A binder for this site faces mixed chemistry: aromatic and aliphatic side chains lie among arginines and other polar groups, so covering the oily parts risks stripping water from groups that need a partner. The target is a Panacea domain-containing protein from an uncultured Dubosiella species, possibly just one domain of it.

Target sequence: MYHAEDIAIYIVNYCNKKRMDITNLKLQKLLYFIQGGFFIMFDEPCFQEDIQCWQYGPVVASVYSSFRKYGSGPIPEIKTIEEYDFNTQEFINKDWDFSFKVGSHETVINVILEDLAKLSAYELVDITHRQHPWKDNYEPYHRNVIPNEEMRSFFRRKLDE

The starting design is a 90-residue minibinder that meets the site with its second and third helices.

Starting sequence: KFIAFFEEDVEELFEAAAKYLYNEDPDIFGDFDFDFDDIDFDDLTFEEFSELYEIVLDKLGPYFTDKQFHILVKAYFDVEDEYFEELENQ

Structure prediction before any mutation:
């Protein structure tokens, strides 16, 4: 199981290498579909963070907050991360040092990104609005957590079809 | 005052879209008591703002450019964040 922010940076760098624009909104939808892909292929979540049910689709709140500084615009390639150094009481930059634990994890993510990363934000949002994990958990003026079991059940049911 | 953080360009885009829809079919707004000739977002509750946003983006979502859609949704989330922050601080 990974940290969602590492998967987010992987997605951002994948899109930049492919010369596809990636934004905070699209990033959230792709994280949701990657989590679904892991339920399909491995019967387990990709990342440990909860996915919340927002008005315009699923969101990983901590990742949304981390990428808030890019506003609604494109996110550039990310080679370093900021870390707070309690000794100096300053933020410092460290290299992003990430690798997948299993090669098939990266392969599944790349397949999903190849299919979905070029879709518009509206298209990605629209797809999520039509799916039960969002529909069954959406409550106006709330940010309910989408339970992992509901995502697992929904995505694995598609596998049986 | 949840709308106070709208950037000028975003407010103008949303206002133009809402006025366009009202002129095309006022009935889609139902019983909204709202002056579409002089939109004052400061007078809306968050619930009214959210409903108005839902109507506009439901009807015009596919017709916004991808850039416009991103701007509108980000602006909505900024207002919603402020709403939740105020609830937590009460």
């Amino acid at each position: 199981m990974y940290h969602a922010e590492d998967i987010a940076i992987y997605i951002v760098n994948y899109c930049n290498k492919k010369r596809m624009d990636i934004t905070n909104l699209k990033l959230q939808k792709l994280l949701y579909f990657i989590q679904g892909g892991f339920f399909i292929m491995f019967d387990e979540p990709c990342f440990q963070e909860d996915i919340q049910c927002w008005q315009y689709g699923p969101v990983v709140a901590s990742v949304y907050s981390s990428f808030r500084k890019y506003g609604s615009g494109p996110i550039p390639e990310i080679k370093t991360i900021e870390e707070y150094d309690f000794n100096t009481q300053e933020f410092i930059n460290k290299d992003w040092d990430f690798s997948f634990k299993v090669g098939s994890h990266e392969t599944v993510i790349n397949v999903i990104l190849e299919d979905l990363a070029k879709l518009s934000a509206y298209e990605l949002v629209d797809i999520t609005h039509r799916q039960h994990p969002w529909k069954d958990n959406y409550e106006p003026y709330h940010r309910n957590v989408i339970p992992n079991e509901e995502m697992r059940s929904f995505f694995r049911r598609k596998l049986d079809e | 005052k949840f709308i106070a953080f709208f950037e000028e360009d975003v407010e103008e885009l949303f206002e133009a879209a809402a006025k366009y829809l009202y002129n095309e079919d006022p009935d889609i707004f139902g019983d909204f008591d709202f002056d579409f000739d002089d939109i004052d977002f400061d007078d809306l509750t968050f619930e009214e703002f959210s409903e108005l946003y839902e109507i506009v983006l439901d009807k015009l979502g596919p017709y916004f450019t991808d850039k416009q859609f991103h701007i509108l949704v980000k602006a909505y989330f900024d207002v919603e964040d402020e709403y939740f922050e105020e609830l937590e601080n009460q």

Every structure and binding effect here is computed, not measured. Each mutant is built from and compared with the reference, the best design so far.

## Mutant 1: D78G

Problem: Asp78, in the binder's third helix, forms a salt bridge with the target's Arg68. After D78G, is the binder predicted to bind more or less avidly?

Solution: Far less avidly, it seems. The mutant has no reliable modelled placement on the target. Glycine removes the charge and favors helices poorly, and either could be responsible.

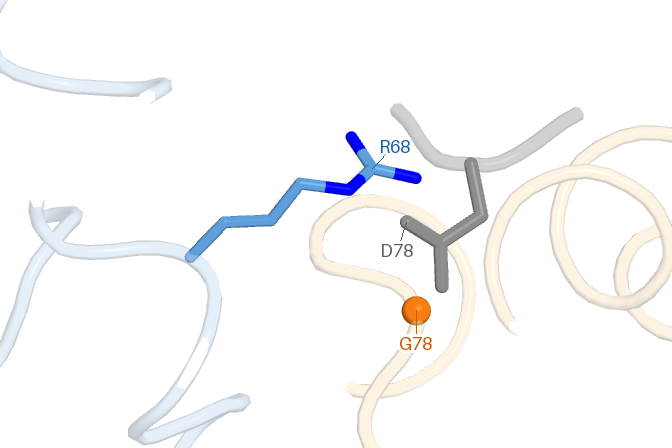
D78G laid onto the reference's pose beside Arg68, with the old side chain gray, the new residue orange and the target's residues blue. Dashes in these pictures mark polar contacts in a single prediction; the text counts only contacts that most of the models share.

## Mutant 2: H70A/Y76L

Problem: In the third helix, His70 hydrogen-bonds to the target's Thr23 and lies against Leu25, Lys26 and Ala121. The binder's Tyr76 hydrogen-bonds to the target's Gln55 and touches Tyr56. What's H70A/Y76L likely to do to binding?

Solution: Likely diminish it greatly. Ala70 touches the target's Thr23 and Ser72, Leu76 keeps only Tyr56, and the binder's Ser50 and Glu80 lose some packing. Neither new side chain can hydrogen-bond, a plausible cause, though their shares cannot be separated.

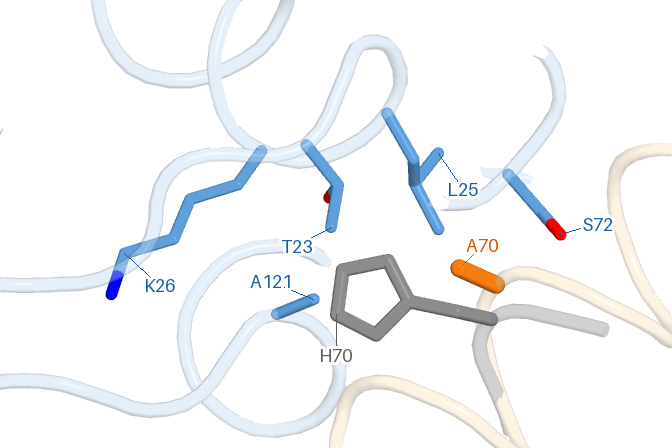
H70A with the target's Thr23, Leu25, Lys26, Ser72 and Ala121.

## Mutant 3: F46T/P62K

Problem: In the second helix, Phe46 rests on the target's Tyr141, and Pro62 on its Tyr122. In predicted binding, is F46T/P62K an improvement or a regression over the reference?

Solution: A large regression, with no convincing complex. Both edits remove a ring that lies against a tyrosine, so lost nonpolar contact at either spot may be the cause.

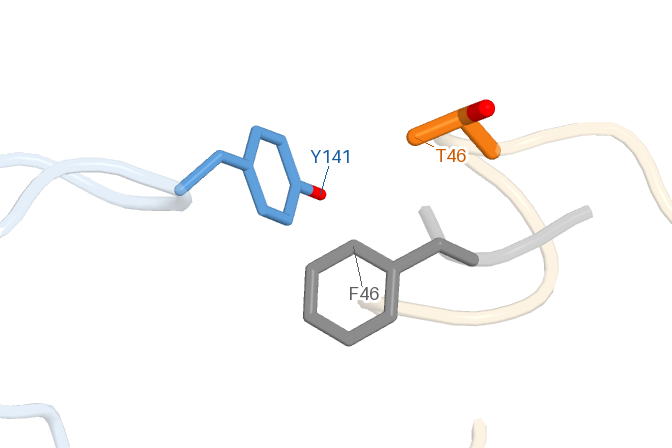
F46T laid onto the reference's pose, with the target's Tyr141.

## Mutant 4: G61Q/D78E

Problem: Gly61, in the second helix, grazes the target's Tyr122, while the binder's Asp78 pairs with the target's Arg68. Briefly: G61Q/D78E and binding?

Solution: Impairs it badly, by prediction, and the binding mode becomes uncertain. Glutamate keeps the charge, so suspicion leans toward the added side chain at 61, but this pair cannot settle the matter.

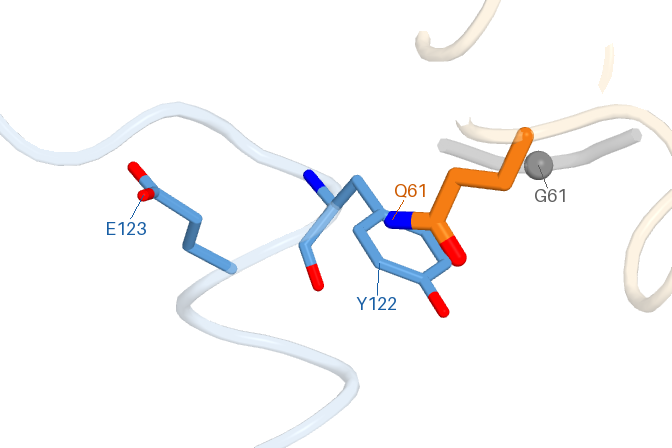
G61Q laid onto the reference's pose, near the target's Tyr122 and Glu123.

## Mutant 5: S50T/E54L

Problem: In the second helix, Ser50 hydrogen-bonds to the target's Gln55 and touches Tyr141. The binder's Glu54 only brushes the target's Gln55 and Tyr56. After S50T/E54L, is modelled binding more or less avid?

Solution: Less avid, it seems. Thr50 still touches Tyr141 but loses the hydrogen bond, and Leu54 settles against Gln55. A nonpolar neighbor may be poor compensation for that amide's lost partner, though neither edit is tested alone.

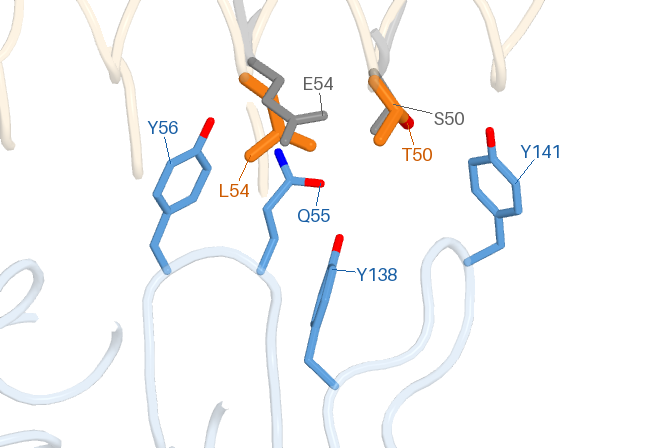
S50T and E54L with the target's Gln55, Tyr56, Tyr138 and Tyr141.

## Mutant 6: D81G

Problem: Asp81, in the third helix, forms salt bridges with the target's Arg68 and Arg143. What's D81G likely to do to binding?

Solution: Likely diminish it sharply. No dependable bound arrangement emerges. A carboxylate between arginines probably ties both parts of the site to the binder, and glycine may also loosen the helix.

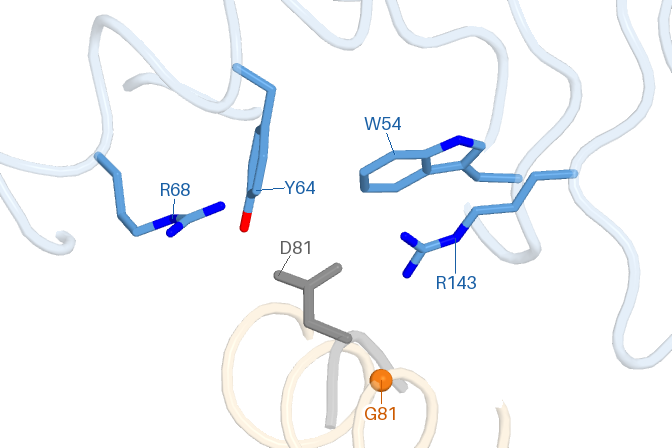
D81G with the target's Trp54, Tyr64, Arg68 and Arg143.

## Mutant 7: Y76H

Problem: The binder's Tyr76 lies against the target's Gln55 and Tyr56 and hydrogen-bonds to Gln55. In predicted binding, is Y76H an improvement or a regression?

Solution: A severe regression, leaving the binder's position in doubt. Histidine is aromatic and can hydrogen-bond, but it is shorter. Like the earlier leucine, it probably cannot match tyrosine's combination of a broad ring and a far-reaching hydroxyl.

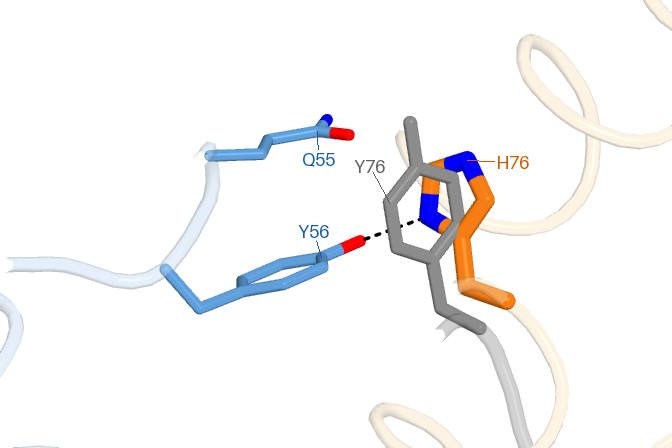
Y76H with the target's Gln55 and Tyr56.

## Mutant 8: G61D

Problem: The binder's Gly61 makes only glancing contact with the target's Tyr122. Briefly: G61D and binding?

Solution: Impairs it heavily, as computed, and no trustworthy complex forms. So faint a contact does not explain the loss. Since the glutamine mutant also fares poorly, the binder may need glycine's small size or backbone freedom just before Pro62.

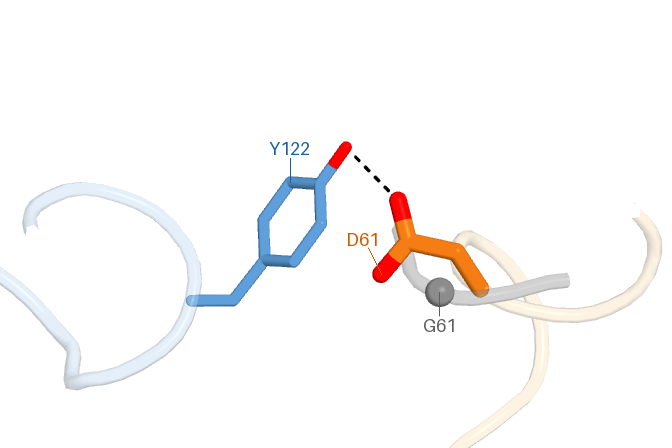
G61D beside the target's Tyr122.

## Mutant 9: P62L/D81P

Problem: The binder's Pro62 sits on the target's Tyr122, and its Asp81 bridges the target's Arg68 and Arg143. After P62L/D81P, is the binder expected to bind more or less avidly?

Solution: Much less avidly, with no settled placement. Proline at 81 removes the charge and probably disrupts the helix. Because D81G alone is so costly, this says little about leucine at 62.

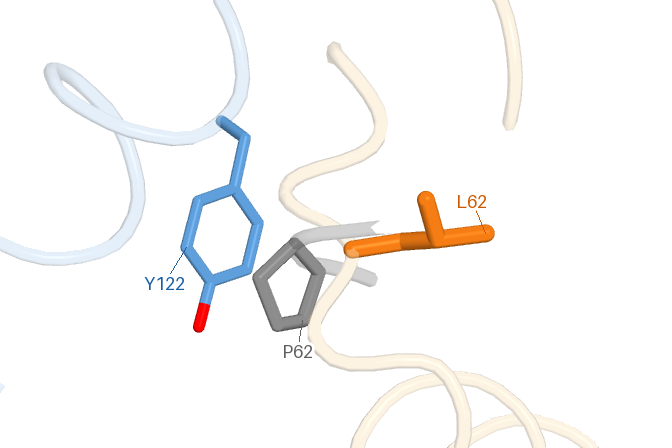
P62L laid onto the reference's pose, with the target's Tyr122.

## Mutant 10: D66M/D81S

Problem: In the third helix, Asp66 touches the target's Ser120 and hydrogen-bonds to the backbone of Ala121. The binder's Asp81 pairs with the target's Arg68 and Arg143. What's D66M/D81S likely to do to binding?

Solution: Likely diminish it greatly, and the model cannot dock the mutant with assurance. Lost charge at 81 is the thread shared with the glycine and proline mutants. Methionine is also a poor hydrogen-bond partner, but its own cost is unknown.

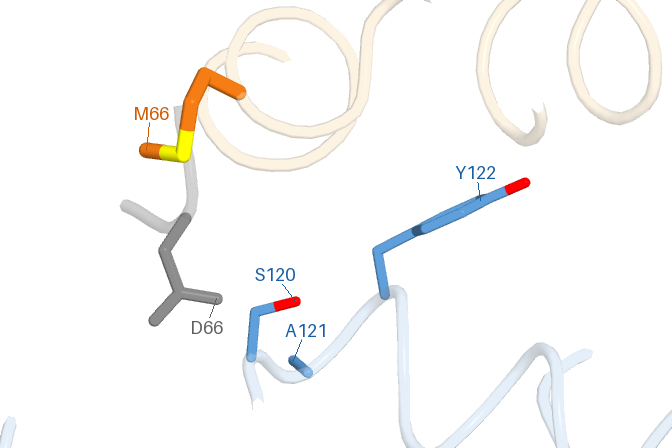
D66M laid onto the reference's pose, with the target's Ser120, Ala121 and Tyr122.

## Mutant 11: F69I

Problem: Phe69, in the third helix, nestles among the target's Leu25, Ala121, Tyr122 and Val125. In predicted binding, is F69I an improvement or a regression?

Solution: A large regression, without a credible bound structure. Isoleucine is also hydrophobic, so shape probably matters: a smaller, branched side chain cannot cover this patch as a flat ring does.

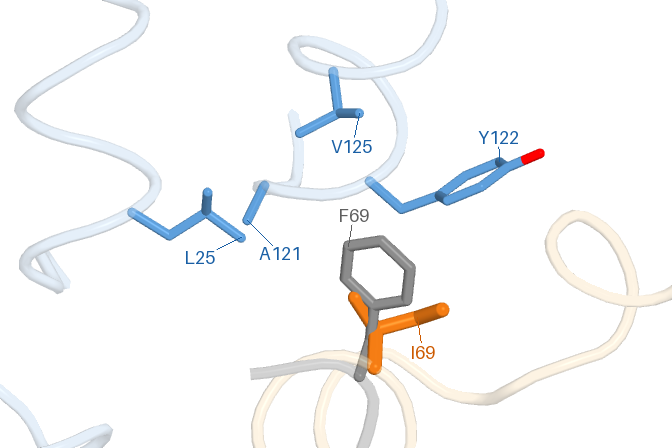
F69I among the target's Leu25, Ala121, Tyr122 and Val125.

## Mutant 12: E47L/L57Y

Problem: In the second helix, Glu47 leans on the target's Tyr141, and Leu57 on its Tyr56. Briefly: E47L/L57Y and binding?

Solution: Impairs it severely in the prediction, and the interface is left unresolved. Tyrosine may be too bulky for the space at 57, or lost charge at 47 may matter. The pair does not distinguish these possibilities.

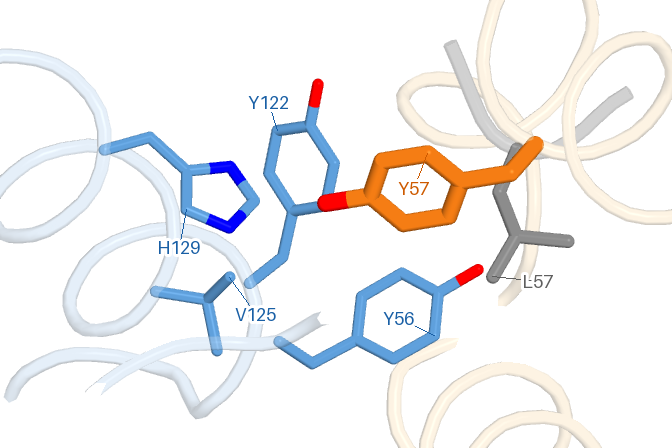
L57Y with the target's Tyr56, Tyr122, Val125 and His129.

## Mutant 13: H70Q

Problem: The binder's His70 hydrogen-bonds to the target's Thr23 and touches Leu25, Lys26 and Ala121. After H70Q, is the binder predicted to bind more or less avidly?

Solution: More avidly, it seems, and this mutant becomes the reference. Gln70 keeps the Thr23 bond and the Ala121 contact but leaves Leu25 and Lys26. Added contact therefore does not explain the gain. A slimmer polar side chain may reach Thr23 more comfortably than a ring.

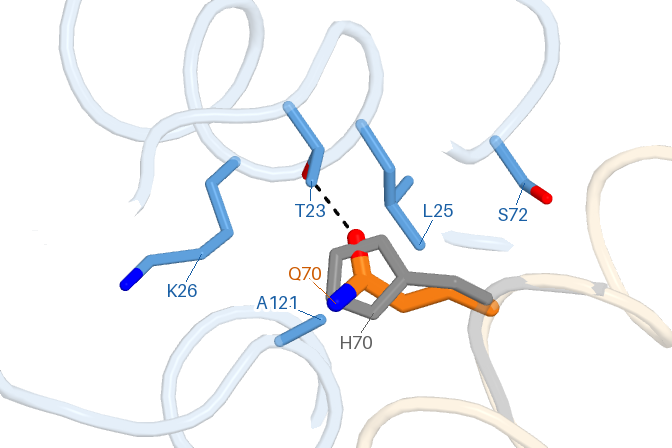
H70Q with the target's Thr23, Leu25, Lys26, Ser72 and Ala121.

## Mutant 14: I71D/F77N

Problem: In the third helix, Ile71 skims the target's Ser72, and Phe77 lies against its Trp54, Tyr56 and Tyr64. What's I71D/F77N likely to do to binding?

Solution: Likely enhance it, so both edits join H70Q in the new reference. Asp71 hydrogen-bonds to Ser72, while Asn77 keeps Trp54 and hydrogen-bonds to Tyr64. The binder's Glu47 also gains a backbone hydrogen bond to the target's Tyr141, and its Gln70 now touches the target's Leu25. The new polar pairings may outweigh the lost aromatic packing, but neither edit can take the credit alone.

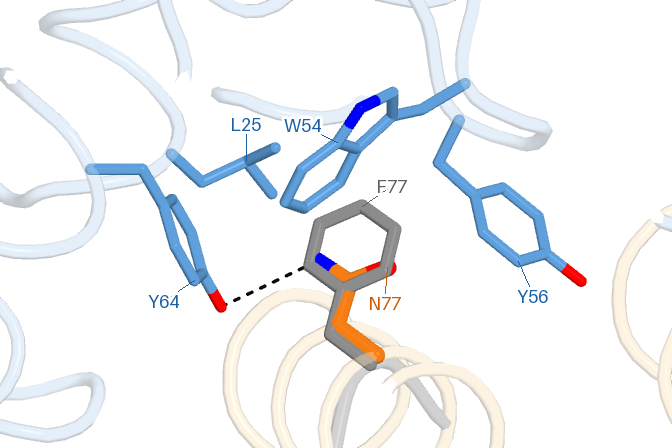
F77N with the target's Leu25, Trp54, Tyr56 and Tyr64.

## Mutant 15: D78E

Problem: The binder's Asp78 still pairs with the target's Arg68. In predicted binding, is D78E an improvement or a regression over the reference?

Solution: Neither; it performs on par, and the reference stays. Glu78 keeps the salt bridge, although the binder's Asn77 loses its bond to the target's Tyr64. Charge seems to matter more than length here. That points toward G61Q as the trouble in the earlier pair, although the reference has since changed.

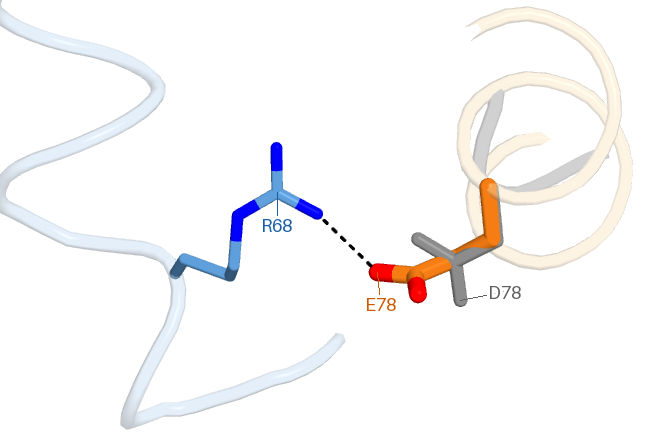
D78E beside the target's Arg68.

## Mutant 16: Q70D

Problem: The binder's Gln70 hydrogen-bonds to the target's Thr23 and touches Leu25 and Ala121. Briefly: Q70D and binding?

Solution: No clear predicted effect, so glutamine stays. Asp70 contacts only Thr23 but keeps the hydrogen bond, while the binder's Asp66 lets go of the target's Ser120 and Ala121. The Thr23 bond, shared by histidine, glutamine and aspartate but absent with alanine, may count for more than the surrounding packing.

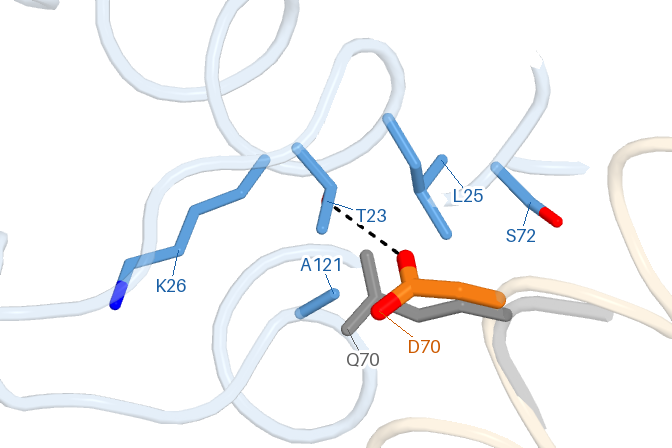
Q70D with the target's Thr23, Leu25, Lys26, Ser72 and Ala121.

## Mutant 17: K74R

Problem: Lys74, in the third helix, lies along the target's Gly71 and Ser72. After K74R, is modelled binding more or less avid?

Solution: Apparently neither; it looks unchanged, and lysine stays. Arg74 touches the same loop residues, while the binder's Gln70 slips off the target's Leu25. Either long, basic side chain seems able to cover this loop.

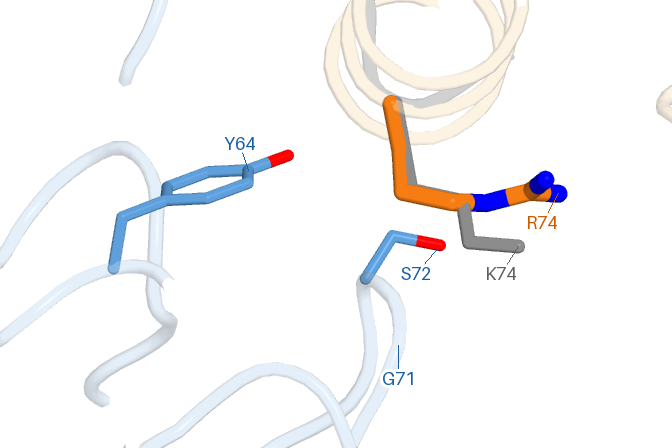
K74R with the target's Tyr64, Gly71 and Ser72.

## Mutant 18: F69L

Problem: The binder's Phe69 spans the target's Leu25, Ala121, Tyr122 and Val125. What's F69L likely to do to binding?

Solution: Likely diminish it, so phenylalanine stays. Leu69 reaches only Tyr122, and the binder's Gln70 loses the target's Leu25. As with isoleucine, an aliphatic side chain seems too small for the patch.

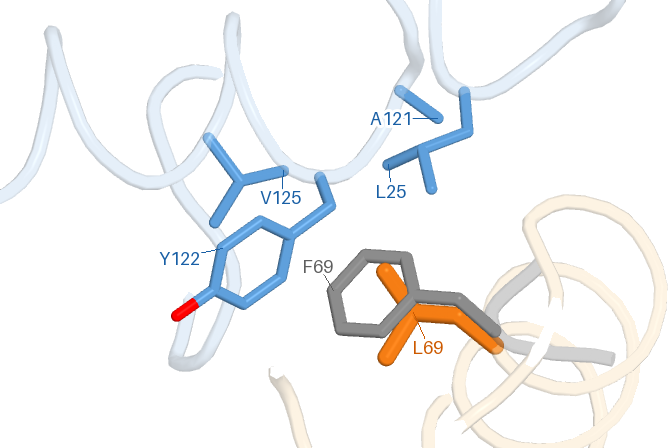
F69L with the target's Leu25, Ala121, Tyr122 and Val125.

## What the target wants

The best design overall is H70Q/I71D/F77N, with a confidently modelled interface and predicted binding far better than the start's.

Final sequence: KFIAFFEEDVEELFEAAAKYLYNEDPDIFGDFDFDFDDIDFDDLTFEEFSELYEIVLDKLGPYFTDKQFQDLVKAYNDVEDEYFEELENQ

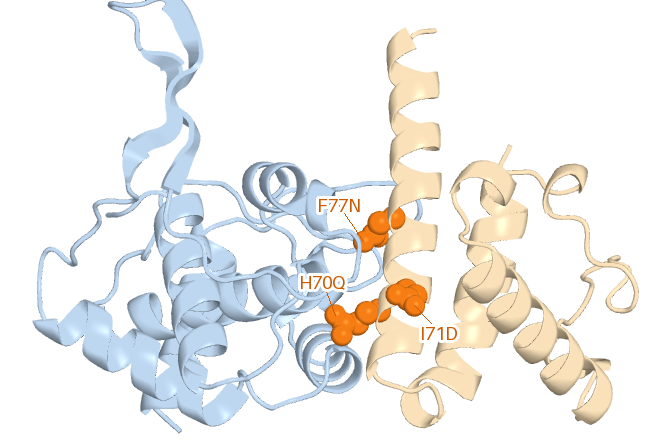
The final complex, with the target pale blue, the binder pale orange and side chains that differ from the start as orange spheres.

The predictions favor a third helix with Phe69 filling the target's Leu25, Ala121, Tyr122 and Val125 patch, and Tyr76 reaching its Gln55 and Tyr56. They favor acids facing the target's arginines: aspartate or glutamate at 78 for Arg68, and aspartate at 81 for both Arg68 and Arg143.

At binder position 70 they favor glutamine or aspartate as a partner for the target's Thr23. Asp71 and Asn77, tested only together, suit the target's Ser72 and Tyr64, and position 74 accepts lysine or arginine.

In the second helix they favor keeping Gly61. The binder's Phe46, Glu47, Ser50, Leu57 and Pro62 are also worth retaining, though they change only in paired edits. The predictions argue against smaller side chains at 69 or 76, a side chain at 61, and removing the acid at 78 or 81.